# Tuning an antibody against a Paenibacillus transcriptional regulator

The starting design was an antibody Fv, made of heavy and light variable domains, directed at a transcriptional regulator from Paenibacillus, possibly just one domain of it.

Target: MRLSQKSLEIACSILNYQNKRGMPPTVDEIRNFVGLRNRSTVYAHLKKLKEEGVVDWVSGESRTLNVLRSDFVVSEYARLLHEKRSDYIYK

Starting design: VH: EVQLVESGGGLIQPGGSLRLSCAASGLTLSSHDMHWVRQAPGKGLEWVSVLWDSGNTKYADSVKGRFTISRNNSKNTLYLQMNSLRAEDTAIYYCARELLHILDSWGQGTLVTVSS VL: DIQMTQSPSSVSASVGDRVTITCRASQGYSFLTAWYQQKPGKAPQLLIYAAKYLDSGVPPRFSGSGSGTDFTLTITSLQPEDFASYYCQQYFFGTGITFGGGTKVEIK

Predicted complex (target, then binder):
Amino acid sequence: MRLSQKSLEIACSILNYQNKRGMPPTVDEIRNFVGLRNRSTVYAHLKKLKEEGVVDWVSGESRTLNVLRSDFVVSEYARLLHEKRSDYIYK
Amino acid sequence: EVQLVESGGGLIQPGGSLRLSCAASGLTLSSHDMHWVRQAPGKGLEWVSVLWDSGNTKYADSVKGRFTISRNNSKNTLYLQMNSLRAEDTAIYYCARELLHILDSWGQGTLVTVSS
Amino acid sequence: DIQMTQSPSSVSASVGDRVTITCRASQGYSFLTAWYQQKPGKAPQLLIYAAKYLDSGVPPRFSGSGSGTDFTLTITSLQPEDFASYYCQQYFFGTGITFGGGTKVEIK
């Protein structure tokens, strides 16, 4: 399973917000946090994350996003940072 | 090789203004999130501001409304406009490039002293 | 605001000593922790990223660990060039970058 960097950033932003505020973020809040212009782009990433079993939510209800595989998200994002950092250094 | 060189620091009276510059080479500023971080003499690091590659900005509460981060893409230079300076703004100011949520490249810093 | 508590604020140690520095976020699920080394008169330099990965050229006596809100930096055998100040850094989406208060490692 390979997720794009932006998809992982979105999943991480859900975890960070939930820890900080005790509730899931809205799609607009995610959009702002990860620097995207459009909600539709955020939804596209969320759909991919749902297809991979990483997140879920209740359709039509705000603040219901849930990260189902938080340890996976954390480890994959750390690994992605390591890969990109290693590639940058050794280019 | 990435290089960041700050300039524009100096001695200024409270209430005054200064503009700091950070000339970049080895990277294109508009493709990266860029930060200002300051360090008061004998003190720790304090995050000041970010300019995201999108053009969005964010500021620490201590400088919000007084400082403005910006860039000139044709000159590949980052700026920090500092207005209404206070004694507590006295610090070495560093510019830094964010890569993957870490500040992997730092300039040498420029000293701003705010004193009567 | 998210607060970073870094301890100790200073440590006096001898060459060969084991030094452990801790960083605690007041809240947040932090996996984006970095550690920076700053020698006197110099800019900070990246030491560790993503809690545990050594940056290029960093000696293996440095290690990082932790997750959630608690993170540590360990130097297993202190060398003369390691006497410096160390800063942890957290990244939080929406909030940005926050630094710990720093730890000065001094020769005993």

Residues are numbered sequentially along each chain, not by an antibody scheme. Antibody residues are marked heavy or light, and all others belong to the target. Nothing here was measured: every structure and every effect on binding is a prediction.

The antibody initially lay across two helical stretches. Light Y29, F31 and F93, from CDR-L1 and CDR-L3, covered the stretch from E9 to N19, with the first two also reaching V74. In CDR-H3, heavy H101 met Y77 and heavy L100 rested on L81 and K84. Heavy D104 and light D55 formed salt bridges with R85, while heavy R97 and L99 touched Y88.

## Light Y29L

Light Y29, in CDR-L1, lay against L15, N19 and V74. Swapped into the starting design, the Y29L change made little difference to predicted binding and was not kept.

The leucine touched only L15, suggesting that the ring's longer reach contributed little.

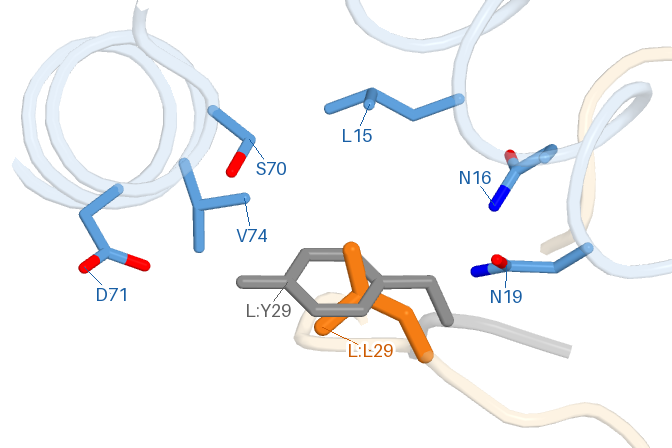
Light Y29L near L15, N19 and V74, with the old side chain gray, the new one orange and target residues blue. These views use one predicted model apiece and draw its polar contacts as dashes; the text goes by what most predictions agree on, which may be fewer bonds.

## Heavy R97L with light L32R and Y49F

Heavy R97 hydrogen-bonded to Y88, and light L32 in CDR-L1 leaned on Y77. Light Y49, a framework residue, contacted R85 and hydrogen-bonded to H82. Relative to the starting design, the three changes greatly weakened the predicted association and were dropped.

The mutant could not be placed reliably on the target. Losing hydrogen bonds or putting a charge beside Y77 might be responsible, but the effects could not be separated.

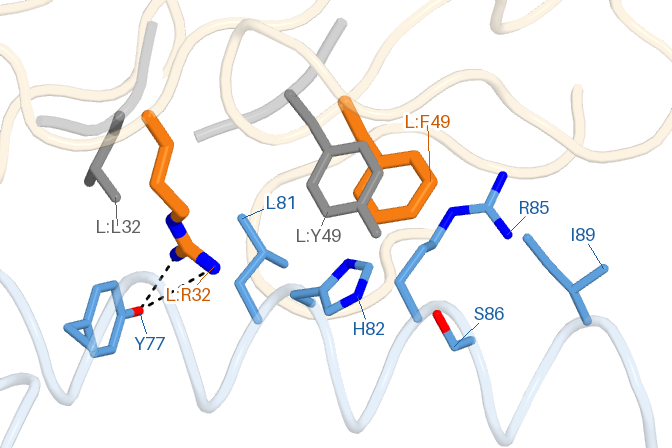
Light Y49F and L32R, with Y77, H82 and R85.

## Heavy N56V with light F93Y

Heavy N56, in CDR-H2, had no stable contact, while light F93 sat on E9, C12 and S13. With N56V and F93Y, the antibody was predicted to hold the target more firmly, and this mutant became the best design so far.

The valine settled against G35 and R37 in a target loop. Nearby, heavy W52 engaged V34 and G35, and heavy S54 hydrogen-bonded to the G35 backbone. The new tyrosine bonded to the S13 backbone and reached N16 and F33, while heavy L99 left Y88. The broader footprint probably helped, though neither change could be credited alone.

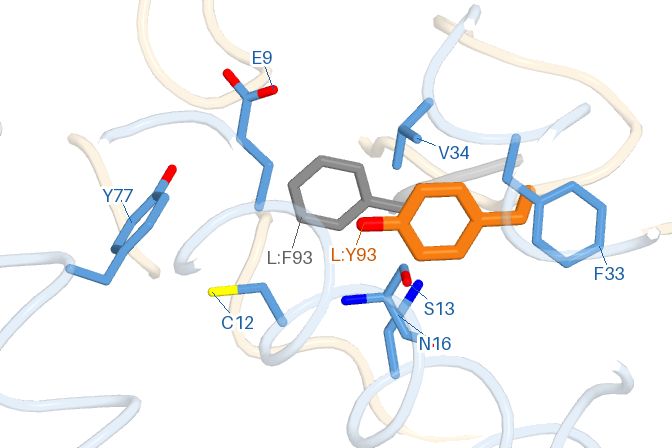
Light F93Y among C12, S13, N16 and F33.

## Light Y49D

Light Y49 now rested on A78 and L81. Swapped into the best design so far, Y49D severely impaired predicted binding and was discarded.

The aspartate formed a salt bridge with R85 and a hydrogen bond with H82, but the antibody shifted. Heavy L99 traded L81 and K84 for Y88, and heavy W52 lost V34. The new charge pair apparently could not replace a ring covering nonpolar helix surface.

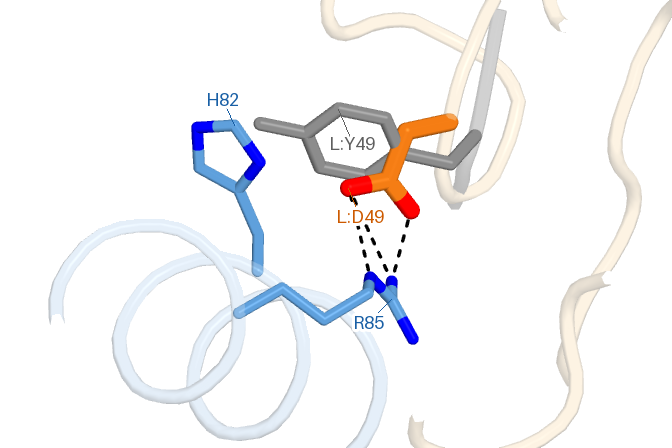
Light Y49D beside H82 and R85, with the old antibody laid onto the new pose.

## Heavy L99N

Heavy L99 lay on L81 and K84. Relative to the best design so far, L99N weakened the predicted association, so leucine stayed.

The asparagine only grazed L81 and R85, and light L46 lost contact with R85. A polar amide was probably a poor partner for a leucine and the hydrocarbon stem of a lysine.

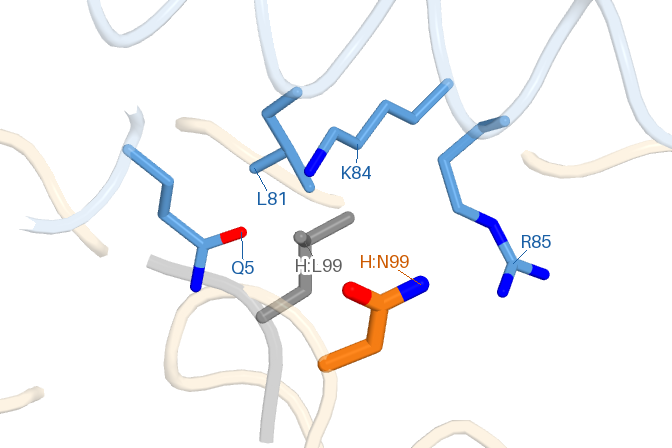
Heavy L99N near L81, K84 and R85.

## Heavy W52Y with light Y53T

Heavy W52 covered V34 and G35 and hydrogen-bonded to the V34 backbone. Light Y53, in CDR-L2, touched A78. With both changes, the modelled antibody held the target about as firmly as before, and the pair was not adopted.

The tyrosine still covered V34 and G35, without the hydrogen bond, while the threonine made no lasting contact. Heavy K58 gained a bond to the N32 backbone, and heavy R97 touched Y88. Gains and losses may have cancelled.

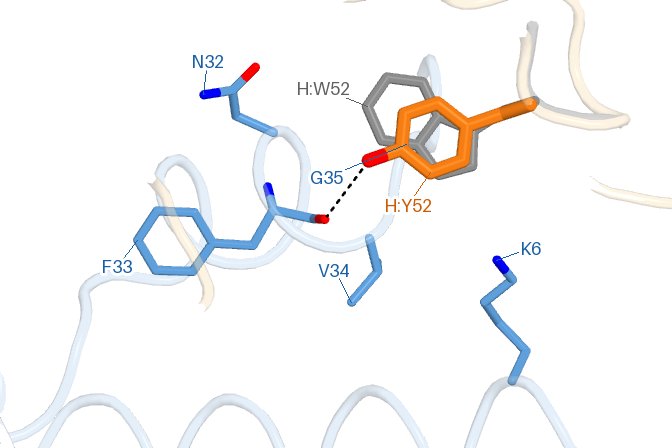
Heavy W52Y beside N32, V34 and G35.

## Heavy H101F

At this stage, heavy H101 rested against E9. Swapped into the best design so far, H101F boosted predicted binding and was carried forward.

The phenylalanine kept E9 and added C12 and F33. Light Y91 also gained F33, while light Y93 exchanged S13 and N16 for Y17. Although the histidine had touched an acidic residue, the neighboring surface was largely nonpolar, which probably favored a larger, hydrophobic ring.

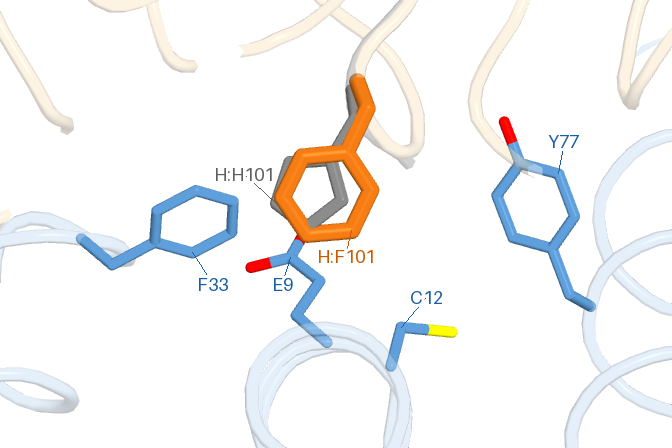
Heavy H101F among E9, C12, F33 and Y77.

## Light F31R

Light F31 nestled among C12, L15, V74 and Y77, spanning both helical stretches. Relative to the best design so far, F31R sharply weakened the predicted association and was set aside.

The arginine made a salt bridge with D71 but kept only V74 of the old partners. Light L32 lost N16, light Y91 lost F33, and heavy E98 came close to the like-charged E9. Leaving the hydrophobic patch uncovered likely cost more than the salt bridge returned.

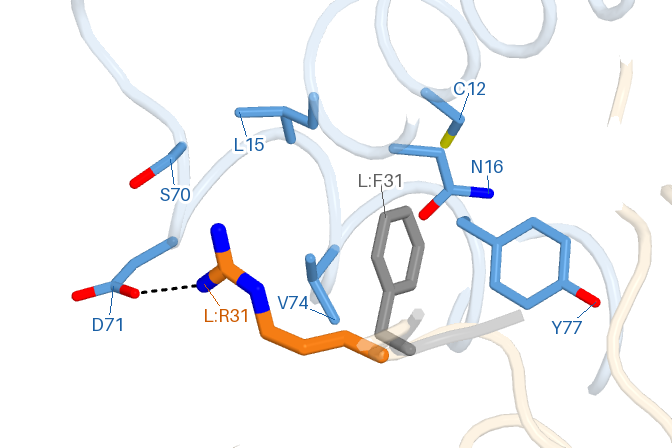
Light F31R with C12, L15, D71, V74 and Y77.

## Light F31Q

This mutant put a neutral amide in place of the same ring on C12, L15, V74 and Y77. With F31Q, the antibody was predicted to hold the target far less firmly, and phenylalanine was retained.

The glutamine touched only V74. Light L32 moved from N16 to C12, and light Y91 again lost F33. Since glutamine is uncharged, the lost nonpolar packing was the likelier explanation for both results.

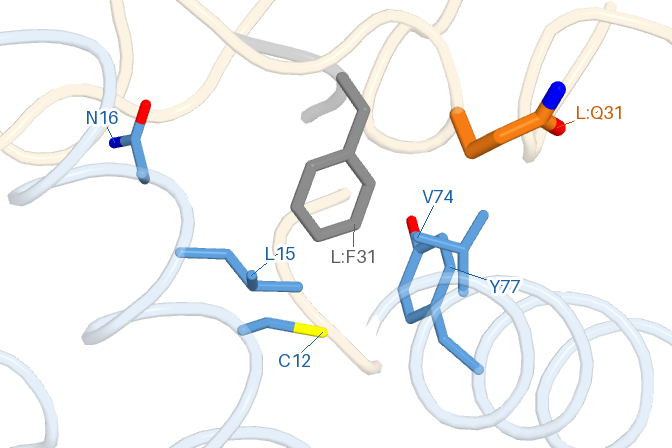
Light F31Q with C12, L15, V74 and Y77.

## Heavy I102F

Heavy I102, in CDR-H3, contacted L81. Swapped into the best design so far, I102F badly impaired predicted binding and was rejected.

No dependable arrangement of the complex emerged, so contacts could not explain the loss. Both side chains are hydrophobic, and the ring may simply have been too bulky.

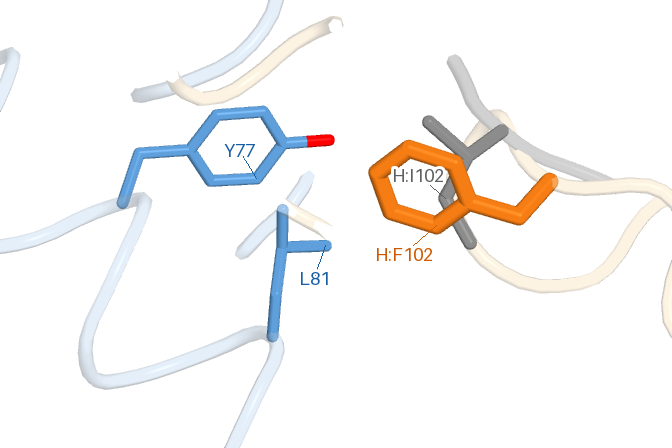
Heavy I102F near Y77 and L81.

## Heavy L100Y

Heavy L100 fitted among Q5, Y77, L80 and L81, and its backbone hydrogen-bonded to Y77. Relative to the best design so far, L100Y greatly weakened the computed association and was not kept.

The antibody's position again became uncertain. A site this closely surrounded may have had no room for a rigid ring and its hydroxyl.

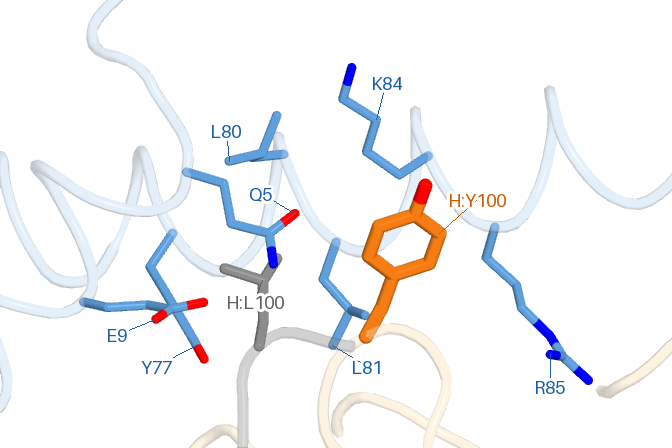
Heavy L100Y with Q5, Y77, L80 and L81.

## Light S30A

Light S30, in CDR-L1, hydrogen-bonded to N16. With S30A, the antibody was expected to hold the target about as firmly, and serine remained.

The alanine had no persistent contact. The bond was probably worth little, as often happens when water can satisfy the same polar groups.

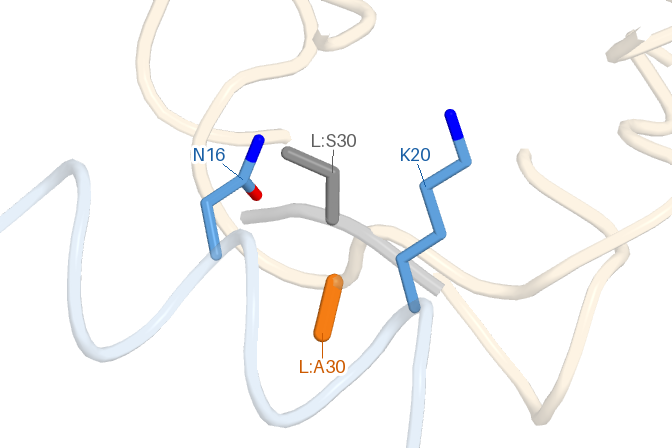
Light S30A near N16 and K20.

## Light L32T

Light L32 lay against N16 and Y77. Swapped into the best design so far, L32T impaired predicted binding and was dropped.

The threonine merely brushed both residues. Light Y93 picked up N16, but light S30 lost its hydrogen bond, light Y91 lost F33, and heavy E98 approached E9. The shorter, more polar side chain seemed unable to fill the leucine's space.

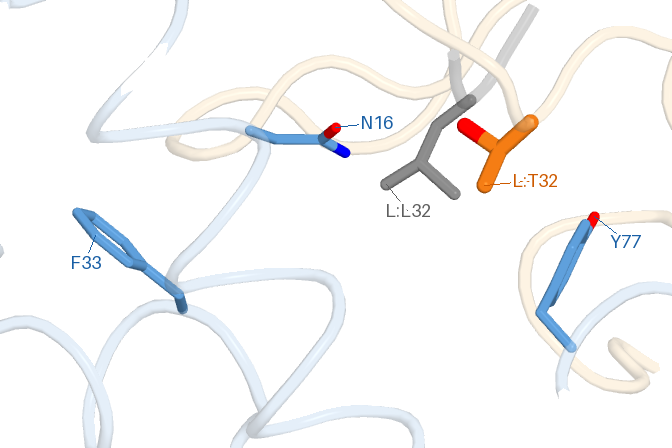
Light L32T with N16, F33 and Y77.

## Heavy W52Y

Heavy W52, still lying on V34 and G35, was now replaced on its own. Relative to the best design so far, W52Y strengthened the predicted association and was adopted.

The tyrosine kept both contacts, and heavy K58 again touched N32 and bonded to its backbone, although light Y91 lost F33. The smaller ring may have let CDR-H2 settle closer. The earlier, neutral mutant had included light Y53T and lacked heavy F101, so either difference could account for the contrast.

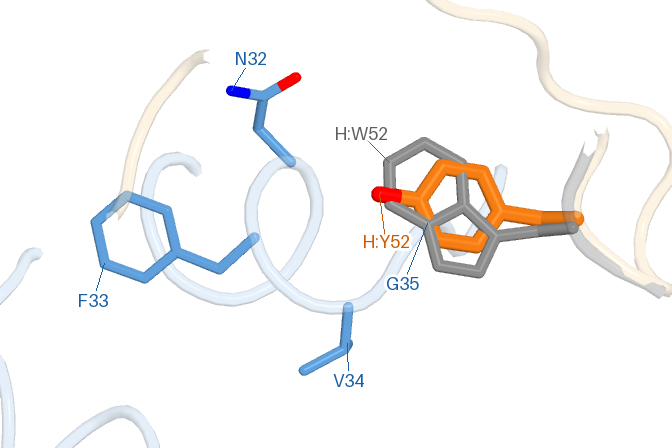
Heavy W52Y with N32, F33, V34 and G35.

## Light F31T

Light F31, still bridging C12, L15, V74 and Y77, was exchanged for a small, branched residue. With F31T, the modelled antibody held the target much less firmly, and the change was discarded.

The threonine made only a glancing contact with Y77. Like arginine and glutamine, it left most of the patch bare, pointing to a need for a broad hydrophobic side chain.

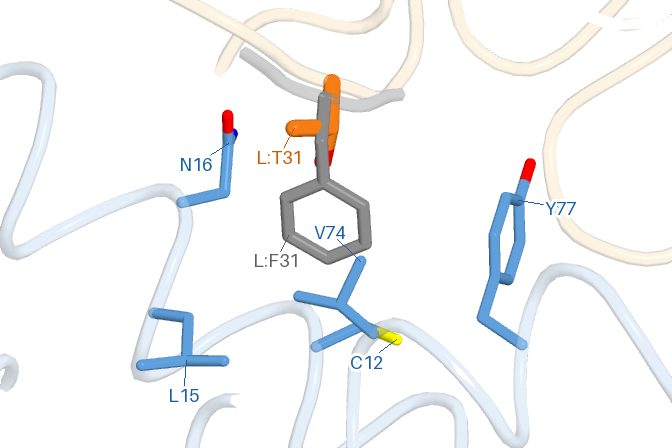
Light F31T with C12, L15, V74 and Y77.

## Light Y29F, A51L and Y53T

Light Y29 by now only skimmed N16, N19 and K20. In CDR-L2, light A51 had no regular partner and light Y53 touched A78. Swapped in together, the three changes boosted predicted binding and were all carried forward.

The phenylalanine just brushed N19 and K20, the threonine grazed A78, and the leucine made no stable contact. Elsewhere, heavy F101 and light L32 gained packing against F33, and light S30 against N16, while light Q27 lost K20. The changed residues' own contacts did not explain the gain, which may have come indirectly from repositioned loops.

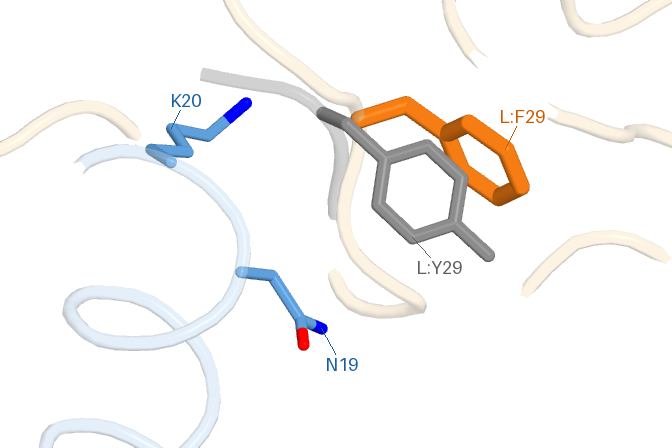
Light Y29F near N19 and K20.

## Heavy L100G with light L32R and Y91W

Heavy L100 contacted Q5, E9, Y77, L80 and L81, and light L32 contacted C12, N16, F33 and Y77. Light Y91, in CDR-L3, lay on F33 and bonded to N16 through its backbone. Relative to the best design so far, these changes drastically weakened the predicted association and were rejected.

The complex had no trustworthy placement. Removing a well-packed leucine, burying a charge and enlarging a ring were all plausible causes. Both mutants containing light L32R fared badly, but neither isolated it.

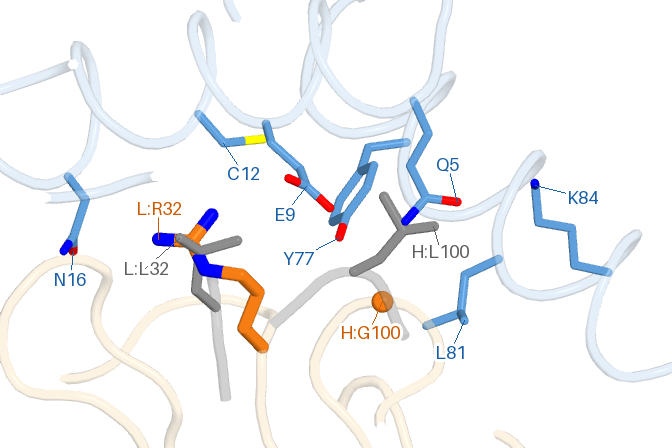
Heavy L100G and light L32R, with C12, N16, Y77 and L81.

## Light S56E

Light S56, in CDR-L2, made only faint contact with R85. With S56E, the antibody was predicted to hold the target about as firmly, so the change was not taken up.

The glutamate touched I89 and hydrogen-bonded to Y90, and heavy V2 reached Y88. These contacts near the end of the target chain apparently added little.

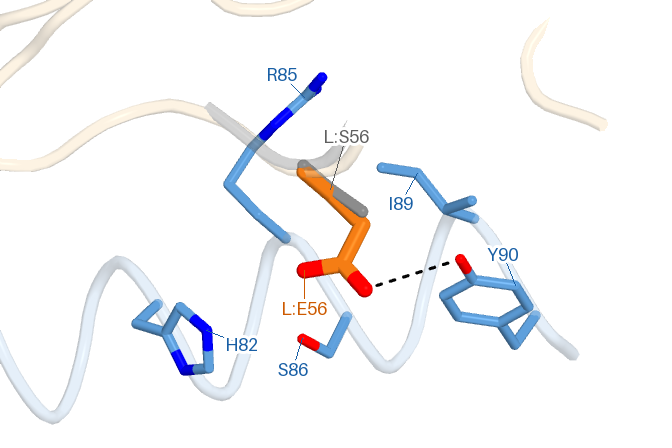
Light S56E near R85, I89 and Y90.

## The final design

The best design overall carried heavy W52Y, N56V and H101F with light Y29F, A51L, Y53T and F93Y. It was predicted to bind far better than the start, with a confidently modelled interface.

Final design: VH: EVQLVESGGGLIQPGGSLRLSCAASGLTLSSHDMHWVRQAPGKGLEWVSVLYDSGVTKYADSVKGRFTISRNNSKNTLYLQMNSLRAEDTAIYYCARELLFILDSWGQGTLVTVSS VL: DIQMTQSPSSVSASVGDRVTITCRASQGFSFLTAWYQQKPGKAPQLLIYALKTLDSGVPPRFSGSGSGTDFTLTITSLQPEDFASYYCQQYFYGTGITFGGGTKVEIK

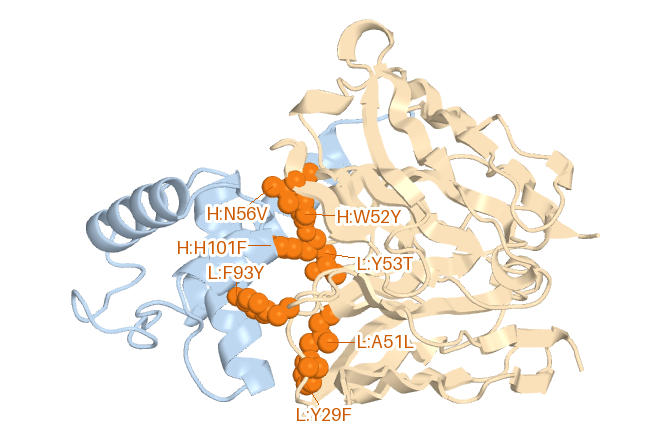
The final complex, with the target pale blue, the antibody pale orange and the side chains that differ from the start as orange spheres.

## What this target wants from a binder

The predictions favored a closely fitted hydrophobic center. It called for a broad nonpolar ring at light 31 over C12, L15, V74 and Y77, leucine beside it at light 32, and phenylalanine at heavy 101 against F33. Around L81, aliphatic side chains were preferred at heavy 99, 100 and 102, with tyrosine at light 49.

Around this center, the favored design engaged V34, G35 and R37 through heavy Y52 and V56, while heavy S54, heavy K58 and light Y93 hydrogen-bonded to the target's backbone. Heavy D104 and light D55 kept their salt bridges to R85, though their value was never tested. Light 29, 30 and 56 tolerated the single changes tried.

The predictions argued against putting polar or charged residues on the nonpolar patches, even to gain a salt bridge, and against forcing aromatic rings into heavy 100 or 102.